Engineer: A loop tyrosine sits beside two helical phenylalanines at this site on our target, an endonuclease.

The target sequence: MATKKPKLELEKETRERIASFFRSSGYVVQQEVKNPYGRADIIIKEYLPSGELRVHIVEVKRRNDSNSLKESISQLRHYAMHYGSNTKLYFCTSDKSKLSEESKRIMQANPDILYKVF

The starting minibinder, our first reference: NLGISMKRLIVYLKNIMEQNKAAKKIYKALDKAEKAGKSDAELKKIFKSFDKKDLKEVYKAVKKHRKTEKELNQ

Structure prediction before any mutation:
């Protein structure tokens, strides 16, 4: 009998589920988007009433440990340099574990980066 | 009834139209009318003239989009 999809999500599965959620909400969503600094996991585009385009940059990690957060924040900061000032930055994970004290301090030091659990 | 201006509605329709055929059809009509200088009241009449099935689909999609927009902009 074929095995069922595992309860613990792979990072790719989490990324696809997040992309599908925003796409179903009417956003323009791109995945694995290359830029001079690397490859962003998810880019979400939003038209504002002003006519401007806001870019949401999402990094997806399986874990919410301090190393995953530090890596993602570095990636997000570099990608933001490419997309400019009208960006919002997100760390997304399927890890429901309570953040360690170090991870909490990291997120507190980066209040412009939103932490989301999917 | 969404309780938003027609200008705001047109922006929501622009955002969702790639994923929603009813929204795309309605967006095209309202965008054309707005660019032709139609008033908010005239735009509302145009919007309400669409098939009720399409309007229901658009109401649902815009409500979902607005909820997600709120979550993104916390």

How do they meet?

Analyst: Binder helix 4 lies against that tyrosine, target Y27, and its neighbours F21 and F22, while helix 1 runs along target Y47 to P49. All structures and outcomes here are computed predictions, not measurements.

Engineer: The first candidate mutates the binder with K64M and E69M. What happens?

Analyst: Predicted binding is essentially unchanged, so the reference stays. The methionines trade hydrogen bonds with target S24 and Y27 for packing against S25, Y27 and H56. Binder L72 loses several contacts, so gains and losses may cancel.

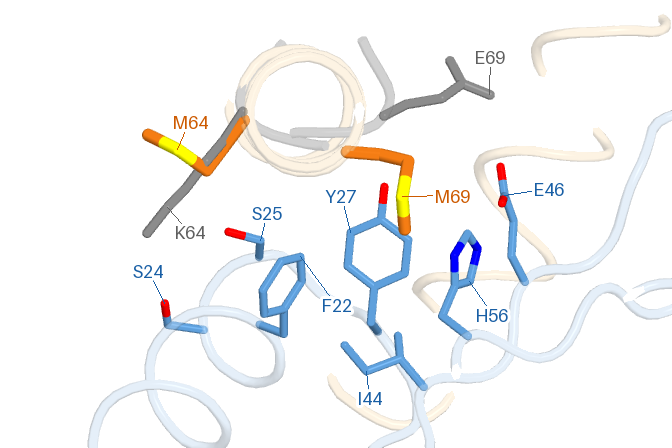
E69M and K64M near target S24, S25, Y27 and H56, with old side chains gray, new ones orange and target residues blue. In every panel, a dashed line is a polar contact in that particular model; the text goes by what most predictions agree on, which may be fewer bonds.

Engineer: What about K14E, Q19E and N73G?

Analyst: That candidate comes out far behind in the prediction, with no reliable placement. The original residues touch target Y47 and R23 and hydrogen-bond to R54 and K88. Glycine cannot supply side-chain bonds, but no single mutation can be blamed.

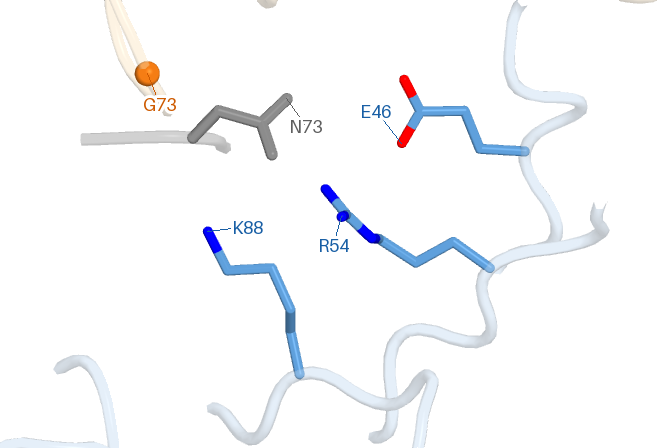
N73G overlaid on the earlier pose, near target E46, R54 and K88.

Engineer: And R8M, N15R and E69A?

Analyst: They are predicted to diminish binding sharply, and the pose is uncertain. In the reference, binder N15 hydrogen-bonds to the backbone of target Y47. A long arginine may not fit there, though the other mutations could also disturb contacts with target P49 and Y27.

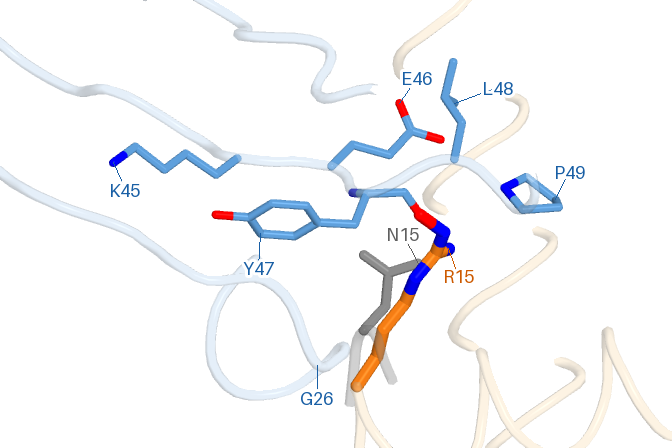
N15R beside target K45, E46 and Y47.

Engineer: How do K64N and N73F fare?

Analyst: They are predicted to be harmless, but are not kept. F73 exchanges hydrogen bonds to target R54 and K88 for packing around F22, Y27, H56 and Y90. Binder L72 loses contacts there, suggesting competition for one surface, and N64 gives up the bond to target S24.

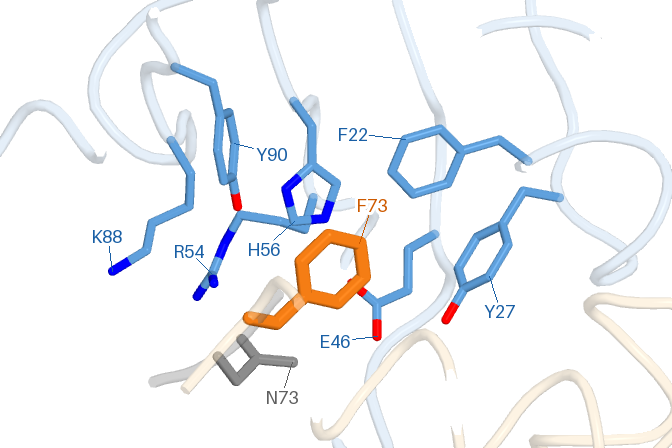
N73F among target F22, Y27, H56 and Y90.

Engineer: Suppose we take T68Y and Q74Y.

Analyst: Predicted binding is reduced, and no dependable pose emerges. Binder T68 nestles among target F21, F22, S25 and Y27, whereas Q74 only grazes the target. Crowding at 68 is a plausible cause.

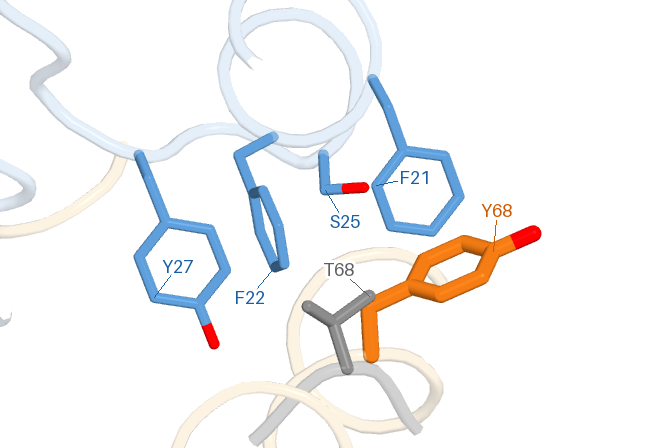
T68Y with target F21, F22, S25 and Y27.

Engineer: What do N15Q and H65Q do?

Analyst: The pair is inferior by the score. Q65 keeps histidine's contacts, and Q15 bonds to the backbone of target K45 as well as Y47, but binder E69 loses its backbone bond to target Y27. The longer amide may shift the binder.

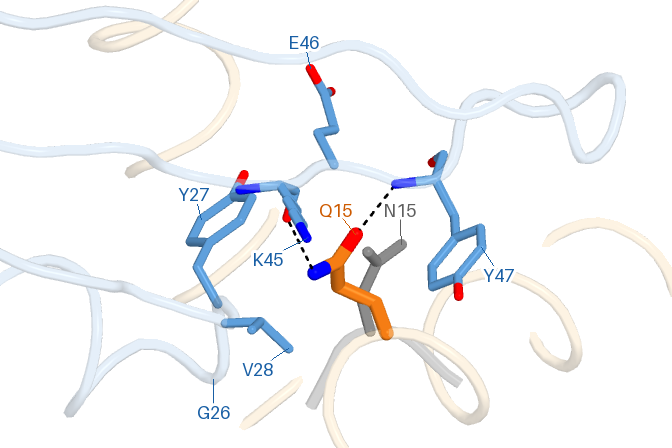
N15Q near target Y27, K45 and Y47.

Engineer: How about R8Y, N15R and K64Q?

Analyst: Predicted binding is greatly reduced. The original residues meet target P49, Y47 and S24, but their replacements cannot be placed with confidence. Both candidates with arginine at 15 fare badly, which casts suspicion on it without isolating it.

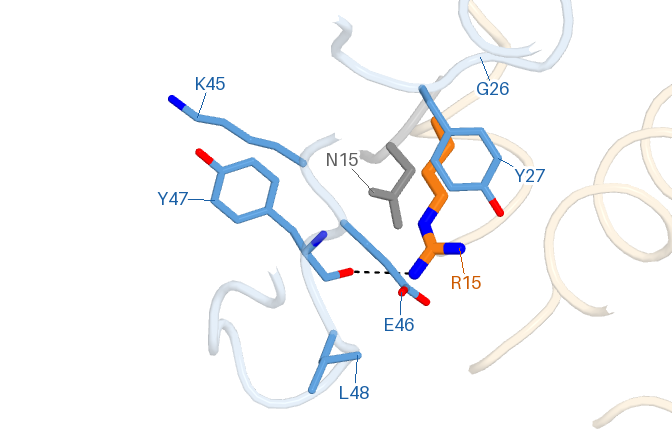
N15R alongside target Y27, E46 and Y47.

Engineer: And Q19E with N73R?

Analyst: This one comes out about level, so the reference stands. Binder position 19 still rests against target R23. R73 replaces asparagine's hydrogen bonds with a salt bridge to target E46, but repulsion from target R54 may offset it.

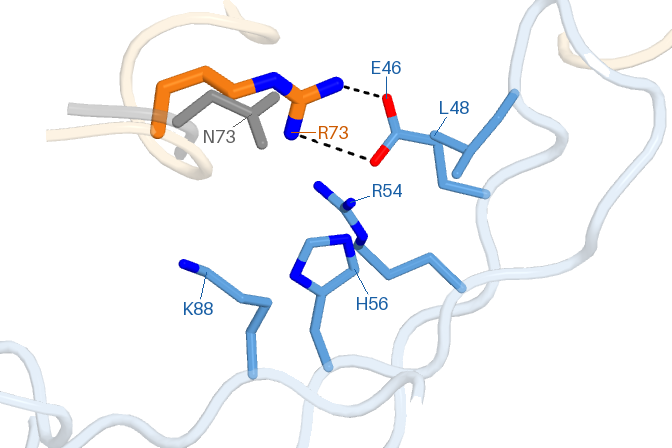
N73R with target E46, R54 and K88.

Engineer: What follows from E69F, L72E and N73Q?

Analyst: They are predicted to be very harmful, leaving the pose unresolved. Binder L72 normally sits among target F22, Y27, H56 and Y90. Burying a carboxylate among those rings is probably costly, although the other mutations may contribute.

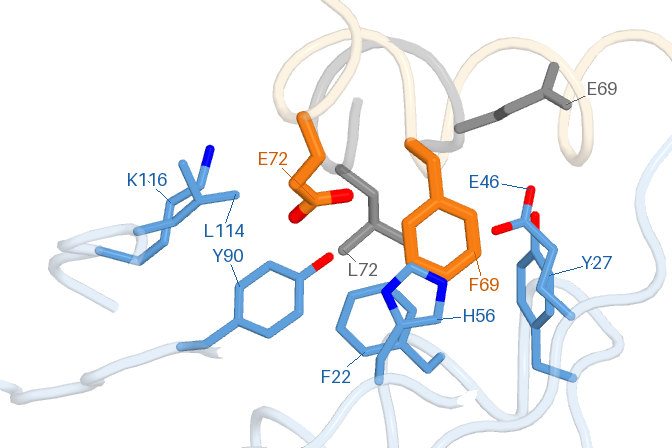
L72E and E69F near target F22, Y27, H56 and Y90.

Engineer: What if N15Q is paired with H65D?

Analyst: The candidate is far inferior by the score and has no trustworthy pose. Binder H65 bonds to the backbone of target S25 and leans on Y27. Since N15Q does less badly with H65Q, a short, charged aspartate seems poorly suited to 65.

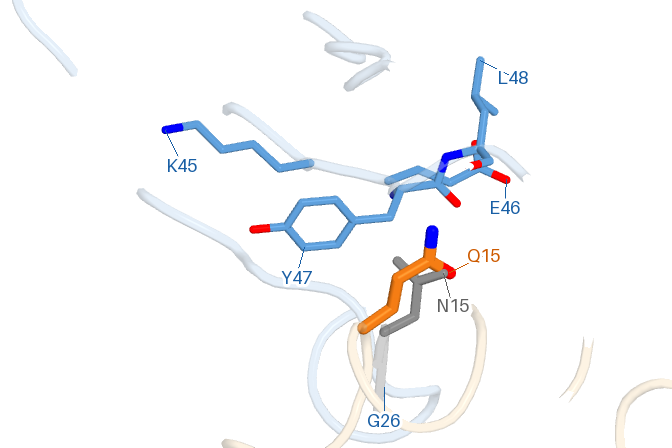
N15Q overlaid on the earlier pose, near target K45, E46 and Y47.

Engineer: How about T68G and E71Y?

Analyst: Together they are predicted to boost binding, and this becomes the reference. G68 surrenders threonine's packing and its bond to target S25. Y71 keeps a backbone bond to target K116, adds packing against F22, K116 and F118, and bonds to the V117 backbone. Glycine may let the helix settle while the ring covers nonpolar surface, but their effects cannot be separated.

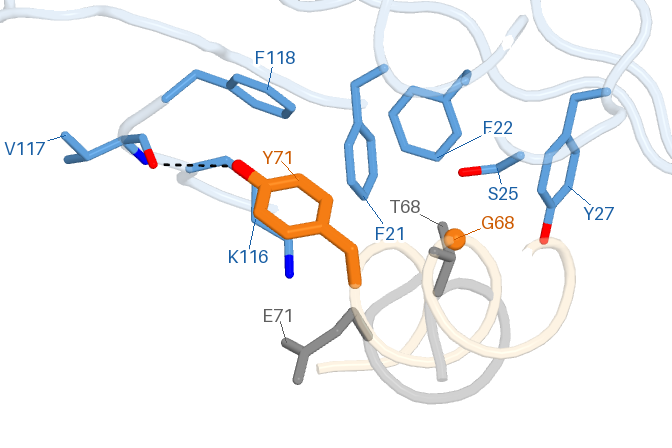
T68G and E71Y with target F21, F22, K116 and F118.

Engineer: From there, V11Y and G68V?

Analyst: They fall far behind in the prediction. Y11 extends valine's contact with target P49 to Y47 and L48, and V68 restores threonine-like packing, yet binder Q19 loses its bond to the target Y27 backbone. Extra bulk may hold the helices away from their preferred position.

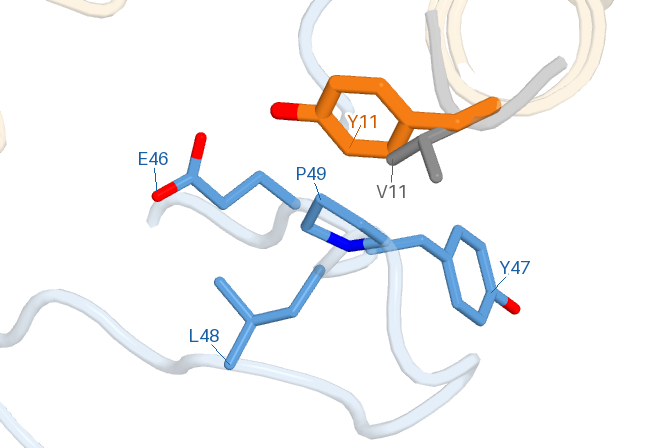
V11Y beside target Y47, L48 and P49.

Engineer: What about R8F, K14Y and Q74W?

Analyst: These are predicted to diminish binding. The rings lie against target P49, Y47 and K88, where R8 and Q74 offer only glancing contact with the target. However, binder N15, Q19 and Y71 each lose an interaction, which may outweigh the added packing.

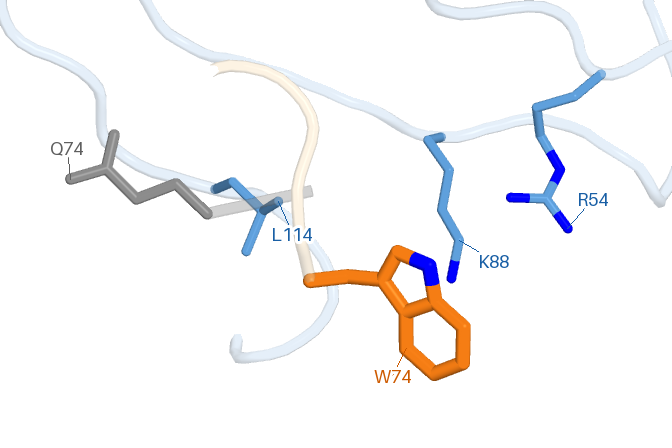
Q74W near target R54, K88 and L114, with the old binder overlaid on the new pose.

Engineer: And M17G, A22K and E69F?

Analyst: Predicted binding is improved, and all three enter the reference. Binder positions 17 and 22 make no lasting target contact, and F69 keeps the same backbone bond to target Y27. Elsewhere, binder E18 now meets target Y47, and binder L72 reaches target I44. Removing a negative charge near target E46 might help, but the contacts do not clearly explain the gain.

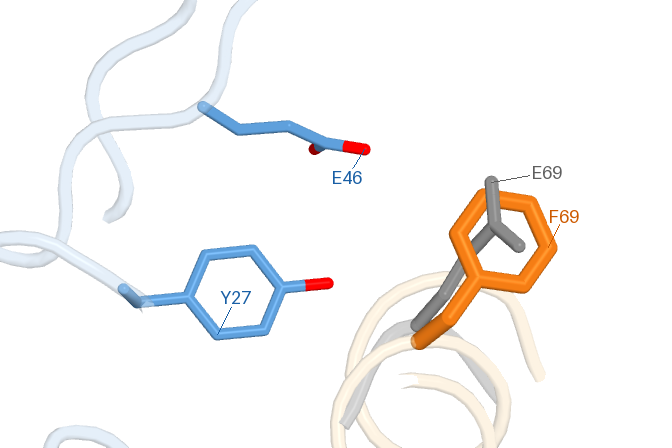
E69F beside target Y27 and E46.

Engineer: How do N15Q, F69Q and Y71E compare?

Analyst: They come out behind in the prediction. Q15 adds a bond to the target K45 backbone, Q69 bonds to target E46, and E71 forms a salt bridge with target K116. These polar contacts may not repay the cost of shedding water, and N15Q is again a suspect.

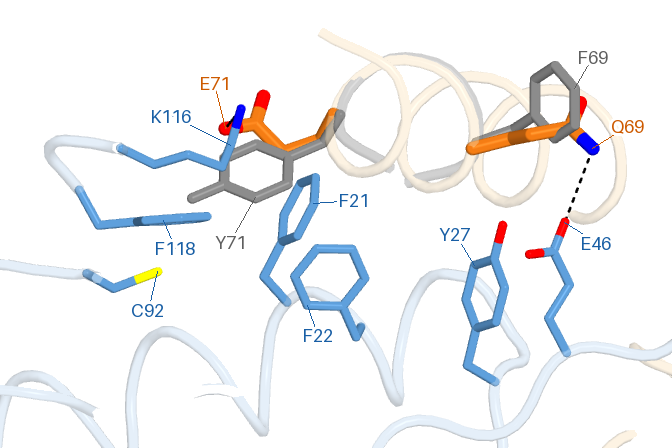
Y71E and F69Q near target F22, Y27, E46 and K116.

Engineer: What do D40E and Y71I give?

Analyst: A candidate that is superior by the score and becomes the reference. I71 packs against target F21 and F22, where tyrosine covers F22, K116 and F118, and binder N73 gains a bond to target E46. A compact hydrophobic side chain may suit the phenylalanines better. Binder position 40 has no stable target contact, though an indirect effect remains possible.

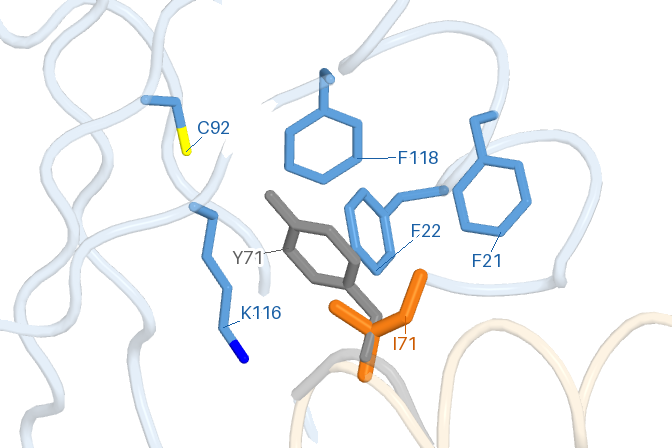
Y71I with target F21, F22, K116 and F118.

Engineer: Which design is best overall?

Analyst: That one, which is far ahead of the start in the prediction and has a confidently modelled interface. It carries M17G, A22K, D40E, T68G, E69F and E71I.

Its sequence: NLGISMKRLIVYLKNIGEQNKKAKKIYKALDKAEKAGKSEAELKKIFKSFDKKDLKEVYKAVKKHRKGFKILNQ

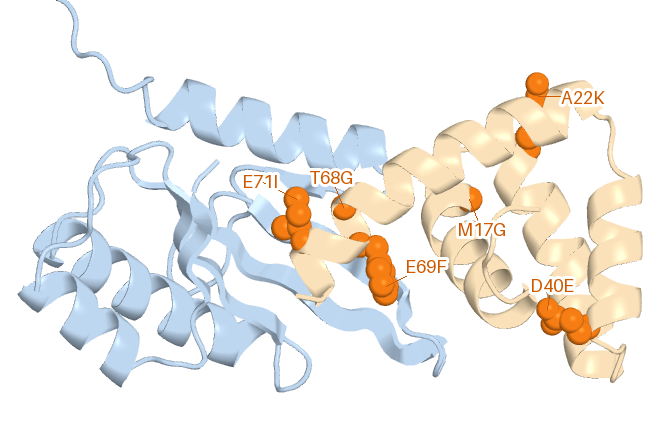
The final complex, with the target pale blue, the binder pale orange and side chains that differ from the start as orange spheres.

Engineer: So what does this target want from a binder?

Analyst: On helix 4, the predictions favor leucine at 72 among target F22, Y27, I44, H56 and Y90, a compact hydrophobic residue at 71 against target F21 and F22, and glycine at 68, whose backbone bonds to target S25 in the final design. Histidine at 65 and phenylalanine at 69 maintain bonds to target S25 and Y27, while 64 and 73 tolerate some variation.

On helix 1, they favor asparagine at 15 against the target Y47 backbone, since every candidate replacing it falls behind. They disfavor bulk at 68, acids at 65 or 72, and extra aromatic rings along helix 1. Because mutations always come in groups, these preferences are inferences, and more contacts alone do not guarantee better predicted binding.